Engineer: A lone phenylalanine sits among the strands that form most of this site on an acyl-CoA transferase from an unclassified Rhizobium.

The target sequence is: MADNEHAIIQLRKAIERRLRDGVEGLVSIVPALRADRDFQSNEFPLVVIQIAETVGPVTEGPSRGKAKKRSIVAAIQIAQIGDPDDGEEALAEFQTKVEAVLDSDPPVLRGVKNWFHAQTSPTAGSPQAGVAEKTLTYTCTILTAPGRADIIL

The starting minibinder, 94 residues long, is: SEEDFELPIRNSDGEVIAKVKRRGNKIIADLAKPKYALIILALVFMALKDGQAVQITLEKRPDSVIVRLGDGEAYEIKLDPDSRRFEFDLRPLN

This is the structural model for those sequences.
């Protein structure tokens, strides 16, 4: 948790660390900027993380009106390769490990509120044979100090 | 109306991935790419619920998607054919 990084970057890195430390067999965590490509077979199983936020005022408590309330979605795309046409079972096994890690106590990052697995997309096929993918959507709230998006309250 | 707004949404890399607008009782999202639909939809409903942890279920229809929230509310999301824009009414279906 670097004090000089934006809260969203702190969250992304915390998710990455949790996954690398806890998901047995995870090979690649791919930046969203570099995810619009075909992946090599030796990169699977992999995760792509994209995080988006909206920002509003804090309306209650001592930081009311000055701190920022960040509503956040972390889209955790998971992908796995198996034998041709059977990647769905391999993906489900990988998904089980990812969820166990991300849903563990304590939450992925200290100060994150309401970390919650809100939605899972249906399994989708990929143009690449044997590859299946889906997205696990997590939601949370982070409060940051007045004028300091790098300070999580 | 006084509650109308237009808000750019950025991802963690600083890229604008959508513009979300309110016009009366409609929410309209213009997406930079079709692949951003899911993350923006989830973000909009999370914001609508003031950050509360709410389950989100999507039911695909021929020309729309039904979003059902864990608190019982449901919304019909109309998605343009090119998947670059969706809209819905803030008044729930039920």
């Amino acid at each position: 948790m670097a004090d000089n990084e934006h809260a969203i970057i702190q969250l992304r890195k915390a998710i990455e660390r949790r996954l690398r430390d806890g998901v047995e067999g995870l090979v690649s965590i791919v930046p969203a900027l570099r995810a619009d490509r075909d992946f090599q077979s030796n990169e699977f199983p992999l995760v792509v993380i994209q995080i988006a936020e909206t920002v509003g005022p804090v309306t209650e408590g001592p930081s009311r009106g000055k701190a920022k309330k960040r509503s956040i979605v972390a889209a955790i795309q998971i992908a796995q390769i198996g034998d041709p046409d059977d990647g769905e079972e391999a993906l489900a096994e990988f998904q089980t490990k990812v969820e166990a890690v991300l849903d563990s106590d304590p939450p992925v990052l200290r100060g994150v509120k309401n970390w919650f697995h809100a939605q899972t997309s249906p399994t989708a096929g990929s143009p690449q044979a044997g590859v299946a993918e889906k997205t696990l959507t997590y939601t949370c709230t982070i409060l940051t100090a007045p004028g300091r998006a790098d300070i999580i309250l | 109306s006084e509650e109308d707004f237009e808000l750019p949404i950025r991802n963690s890399d600083g890229e604008v991935i959508a513009k979300v607008k309110r016009r009366g009782n409609k929410i309209i999202a213009d997406l930079a790419k079709p692949k951003y639909a899911l993350i923006i939809l989830a973000l909009v409903f999370m914001a609508l619920k003031d950050g509360q942890a709410v389950q989100i279920t999507l039911e695909k229809r021929p020309d729309s998607v039904i979003v059902r929230l864990g608190d019982g509310e449901a919304y019909e999301i109309k998605l343009d054919p090119d998947s670059r824009r969706f809209e819905f009414d803030l008044r729930p279906l039920n």

Analyst: All structures and binding effects discussed here are computed, and none has been checked by experiment.

Engineer: What does N11W do in the binder's first strand?

Analyst: It scores far below the starting design. The asparagine only grazes target Q50, I51 and A52. Tryptophan lies against those and A75 and hydrogen-bonds to Q50, but binder Y36 and I39 lose target Q50, and binder S12 loses target I8. The large ring may displace its neighbors.

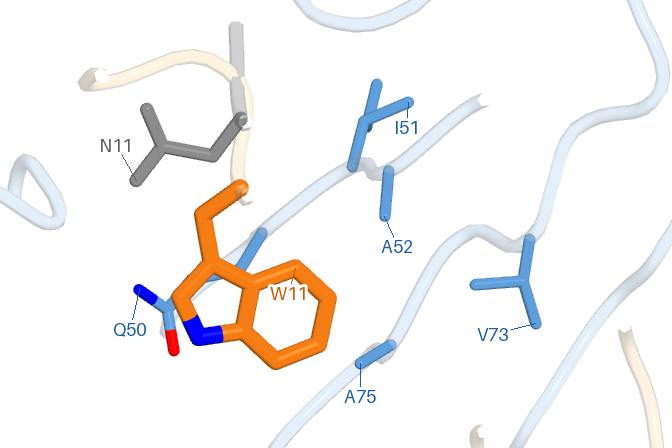
N11W is shown with the old side chain gray, the new one orange, and target Q50, I51, A52, V73 and A75 blue. The close-ups each come from a single predicted structure, whose polar contacts are dashed; the discussion ignores those that don't recur across predictions.

Engineer: And A42E+D50L+Q55S+L58R?

Analyst: This candidate is predicted to bind far worse, with no reliable placement on the target. Beforehand, binder A42 rests on target V73, D50 forms a salt bridge with target K69, Q55 meets target F116 and A118, and L58 brushes target Q119. A charge beside V73 or the missing salt bridge could be costly, but the effects cannot be separated.

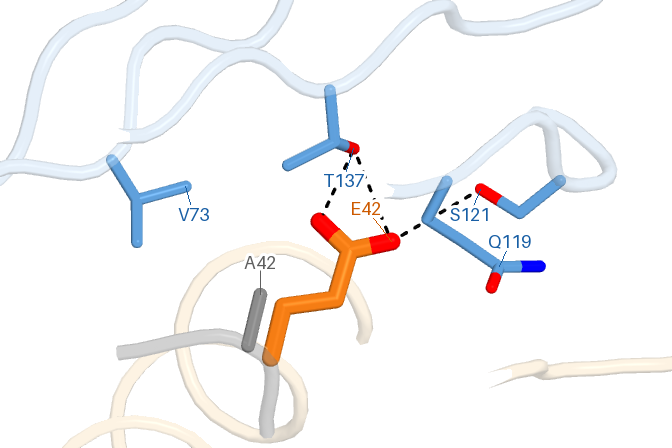
A42E appears with target V73, Q119, S121 and T137.

Engineer: What about I9L, in the first strand?

Analyst: It is computed to be unfavorable. Isoleucine lightly touches target A52, E53 and T54, while leucine brushes only T54. Such faint contacts do little to explain the loss.

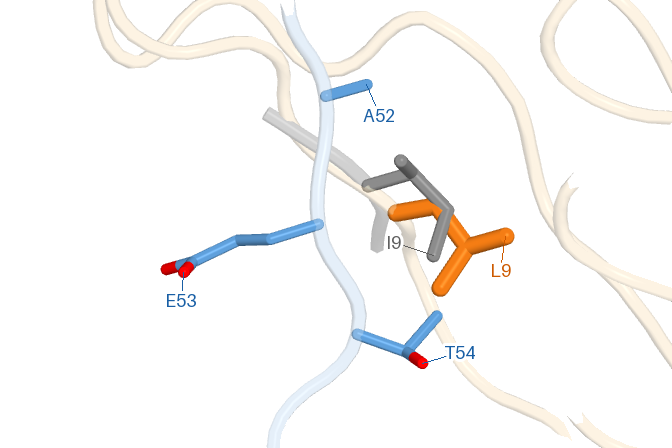
I9L is drawn beside target A52, E53 and T54.

Engineer: How does L43N+Q55Y fare?

Analyst: It is predicted to be very damaging. L43, on the binder's first helix, nestles against target A52, E53, T54, I72 and V73. Asparagine hydrogen-bonds to T54 and the A52 backbone but packs only against V73. Binder Y55 keeps target F116 and loses glutamine's bond to the target A118 backbone. Either loss could outweigh the new bonds.

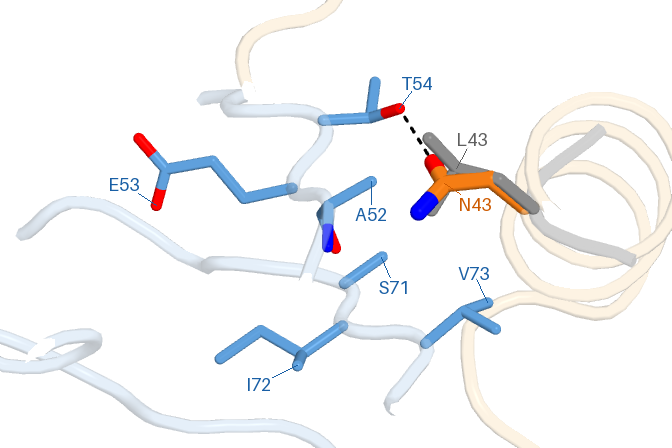
L43N is shown among target A52, T54, I72 and V73.

Engineer: What happens with S12V+Q55W?

Analyst: It scores far below the start. In its loop, binder V12 keeps serine's backbone bond to target I51 and extends its packing from target I8 to I9, R12 and I51. Binder W55 stays on target F116 but loses the A118 bond, and binder I56 stops packing against A118. Both aromatics at position 55 forfeit that bond, though neither appears alone.

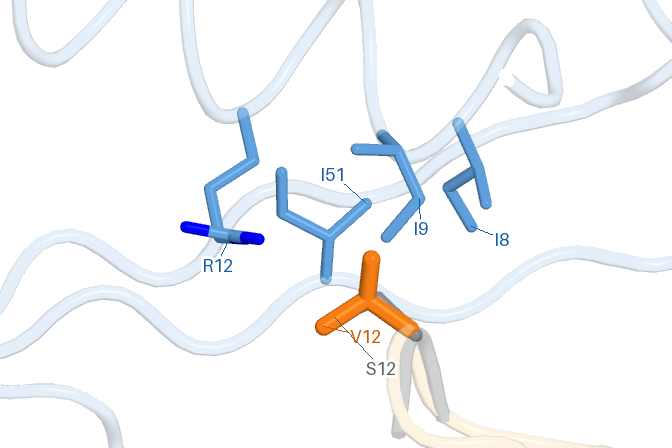
S12V appears beside target I8, I9, R12 and I51.

Engineer: And G51D, in the loop after the first helix?

Analyst: It is predicted to be helpful and becomes the running best. Glycine offers only a backbone bond to target N114. Aspartate makes a salt bridge with target K69 and a hydrogen bond to S71. These plausibly outweigh binder D50 losing its backbone bond to K69 and binder L43 leaving target T54.

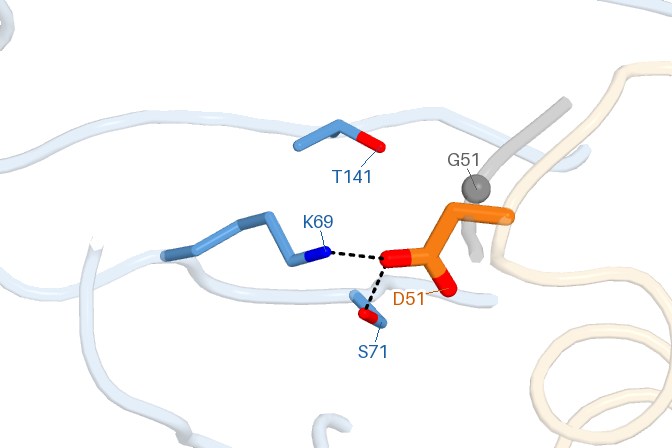
G51D is drawn with target K69, S71 and T141.

Engineer: What does V54I do on that background?

Analyst: It is predicted to be harmless, with no clear gain, and is not kept. Either side chain at this loop position just skims target F116 and A118.

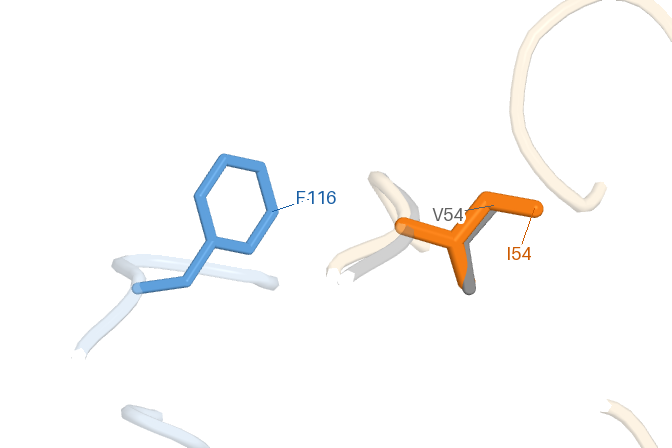
V54I is shown near target F116.

Engineer: How about D13F+L38H?

Analyst: The pair is predicted to bind worse. Binder F13 rests on target L33, as aspartate does. In the first helix, L38 lies against target T135, whereas histidine only grazes S121 and P122. That lost packing may be the cost, though neither replacement is isolated.

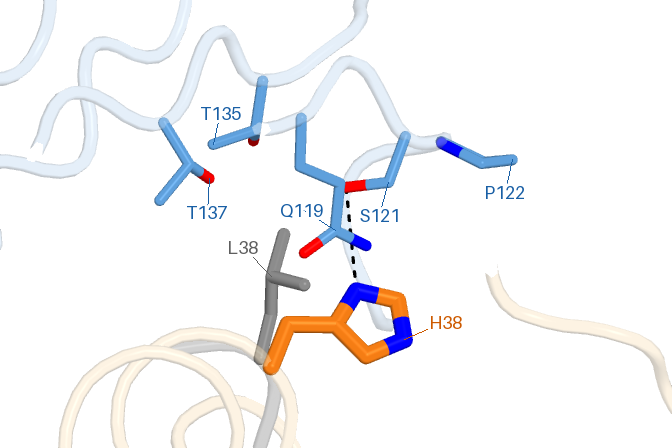
L38H appears with target Q119, S121, P122, T135 and T137.

Engineer: And D13Y+V54I?

Analyst: This candidate scores above the running best, and both replacements carry forward. Tyrosine reaches beyond target L33 to R12 and A32, and binder S12 gains a hydrogen bond to target R12. Binder I54 remains peripheral. Since V54I alone is neutral, tyrosine probably supplies the gain, its ring suiting both the nonpolar loop residues and the arginine.

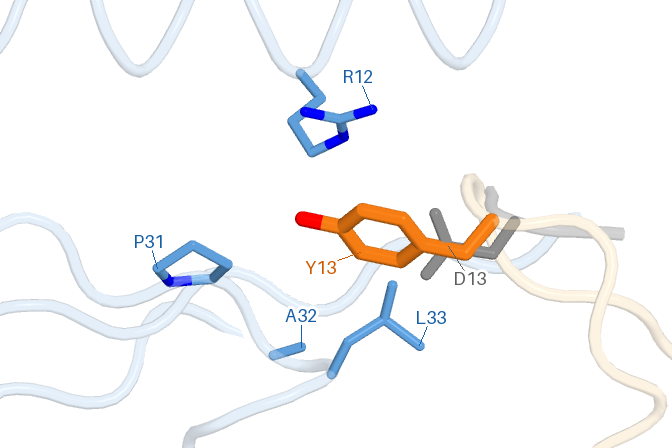
D13Y is drawn beside target R12, P31, A32 and L33.

Engineer: What does A53P change?

Analyst: It scores about level with the running best and is left out. The loop alanine already sits against target F116, and proline adds contact with N114 to no evident benefit.

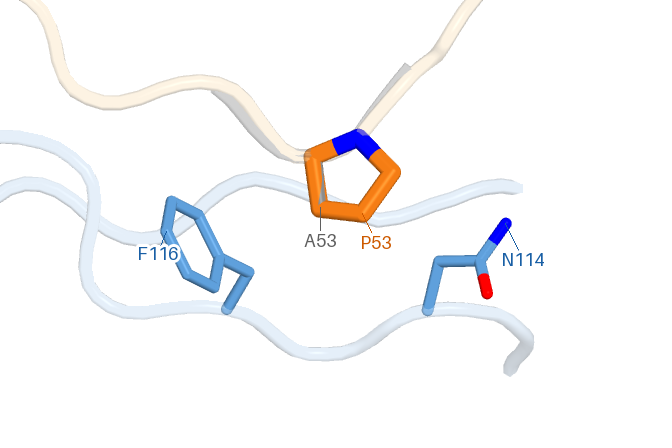
A53P is shown with target N114 and F116.

Engineer: How does I9Q+I54K do?

Analyst: It is computed to be strongly unfavorable, and the binder's position becomes uncertain. Both isoleucines have only glancing contacts, I9 around target E53 and I54 around target F116. They may instead support the binder's own fold, which polar side chains could unsettle.

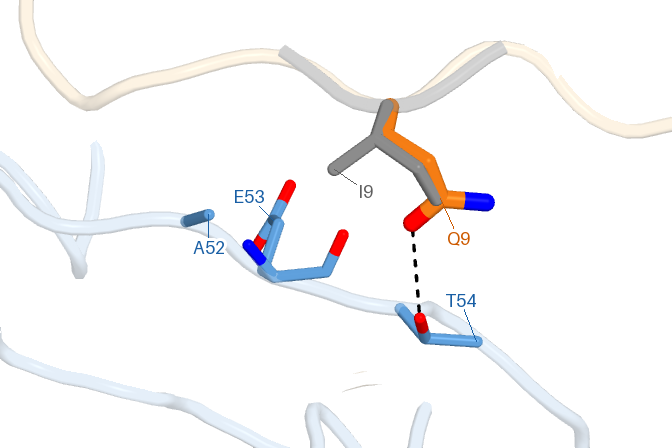
I9Q appears near target A52, E53 and T54.

Engineer: What about A47M+A53P?

Analyst: The pair is predicted to be tolerated, without advancing the running best. In the first helix, methionine reaches target T54, where alanine has no lasting contact, and proline again adds target N114. Binder N11 loses target Q50 and binder E15 loses target L33, so gains and losses may cancel.

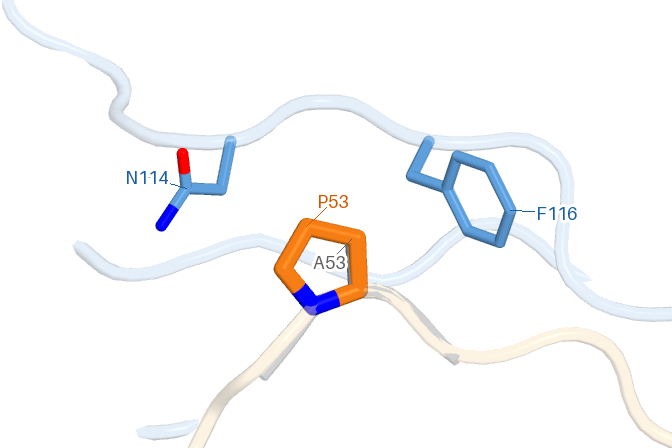
A53P is drawn beside target N114 and F116.

Engineer: And I9L+D51Q?

Analyst: It is predicted to be very harmful. Binder L9 now presses on target T54, while binder L7 leaves it. Glutamine keeps the hydrogen bond to target S71 but cannot form aspartate's salt bridge with K69, although binder D50 picks one up. I9L is already unfavorable alone, so the missing charge may be only part of the cause.

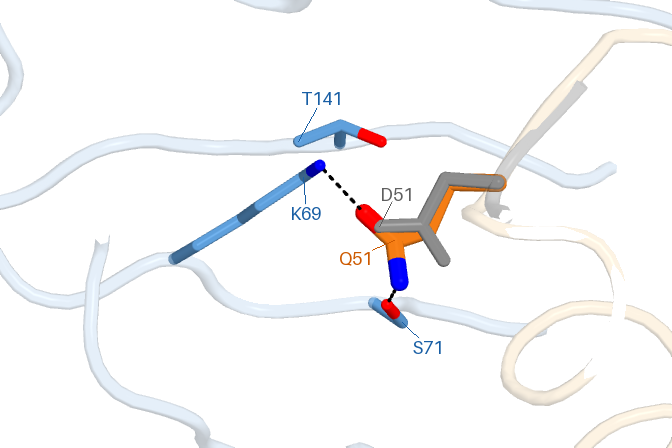
D51Q is shown with target K69, S71 and T141.

Engineer: What comes of Y13D+A42Q+I54V+Q55P?

Analyst: It scores far below the running best. Binder D13 merely brushes target R12 and L33, where tyrosine packs. Binder Q42 still meets target V73, while V54 and P55 have no stable contacts, and position 55's bond to target A118 disappears. Losing the tyrosine and that bond are plausible causes.

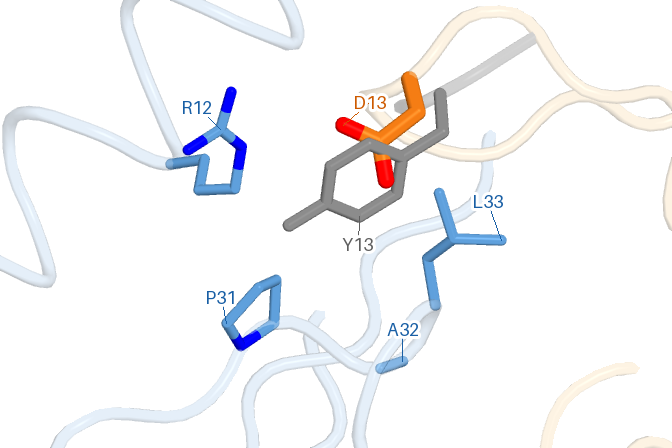
Y13D appears with target R12, P31, A32 and L33.

Engineer: And Y13M alone?

Analyst: It is predicted to bind worse. Methionine just reaches target L33 and gives up R12 and A32, and binder S12 loses its bond to that arginine. A flexible nonpolar chain seems a poor substitute for tyrosine's broad ring.

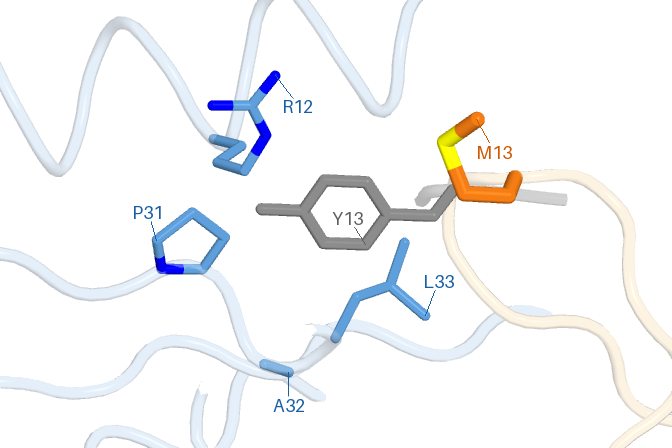
Y13M is drawn near target R12, P31, A32 and L33.

Engineer: How does L7K+M46H+A47M+T57E fare?

Analyst: It is predicted to be advantageous and becomes the running best. In the first helix, H46 keeps methionine's packing against target S71, T139 and C140 and adds hydrogen bonds to T141 and the C140 backbone. Binder M47 settles on target T54 as K7 loosens leucine's contact there. Binder E57, like threonine, has no steady partner on the target.

In the first strand, binder P8 and R10 gain backbone bonds to target T54 and E53, though binder N11 loses target Q50 and Y13 loses target R12. Histidine's added bonds are an appealing explanation, but no candidate isolates them.

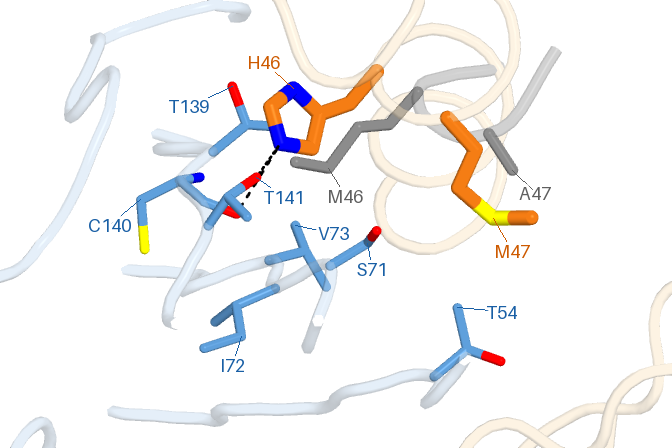
M46H and A47M are shown with target T54, S71, T139, C140 and T141.

Engineer: Which design is best overall?

Analyst: That one, which carries L7K+D13Y+M46H+A47M+G51D+V54I+T57E. It is predicted to bind far better than the start, with a confidently modelled interface.

Its sequence is: SEEDFEKPIRNSYGEVIAKVKRRGNKIIADLAKPKYALIILALVFHMLKDDQAIQIELEKRPDSVIVRLGDGEAYEIKLDPDSRRFEFDLRPLN

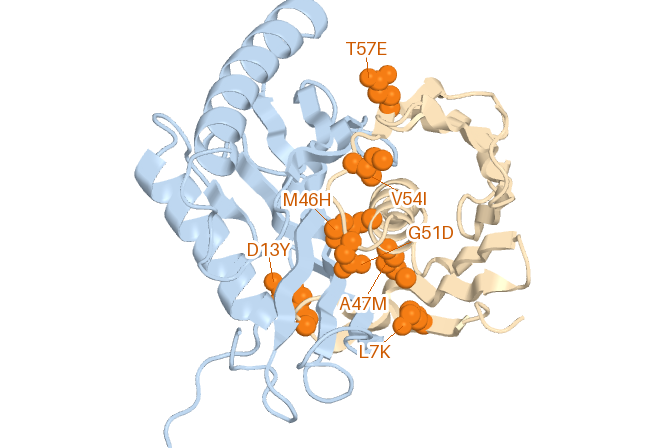
The final complex has the target pale blue, the binder pale orange, and side chains that differ from the start as orange spheres.

Engineer: What does this target want from a binder?

Analyst: The predictions favor a nonpolar center bordered by well-placed polar groups. Binder I39 and L43 cover target V73, and M47 rests on target T54. Binder R10, S12 and I56 pair backbone to backbone with target E53, I51 and A118, respectively, while binder A53 and Q55 lie against target F116.

The clearest preferences are aspartate at binder position 51, facing target K69 and S71, and tyrosine at 13, beside target L33. Histidine at 46 and glutamine at 55, each bonding to the target backbone, are supported only by combined replacements.

The predictions argue against tryptophan at binder position 11, leucine at 9 and methionine at 13. Less certainly, they discourage a polar residue at 43, a charge at 42 or 54, and aromatics or proline at 55. Extra contacts alone do not ensure better predicted binding, particularly when they cost neighboring residues theirs.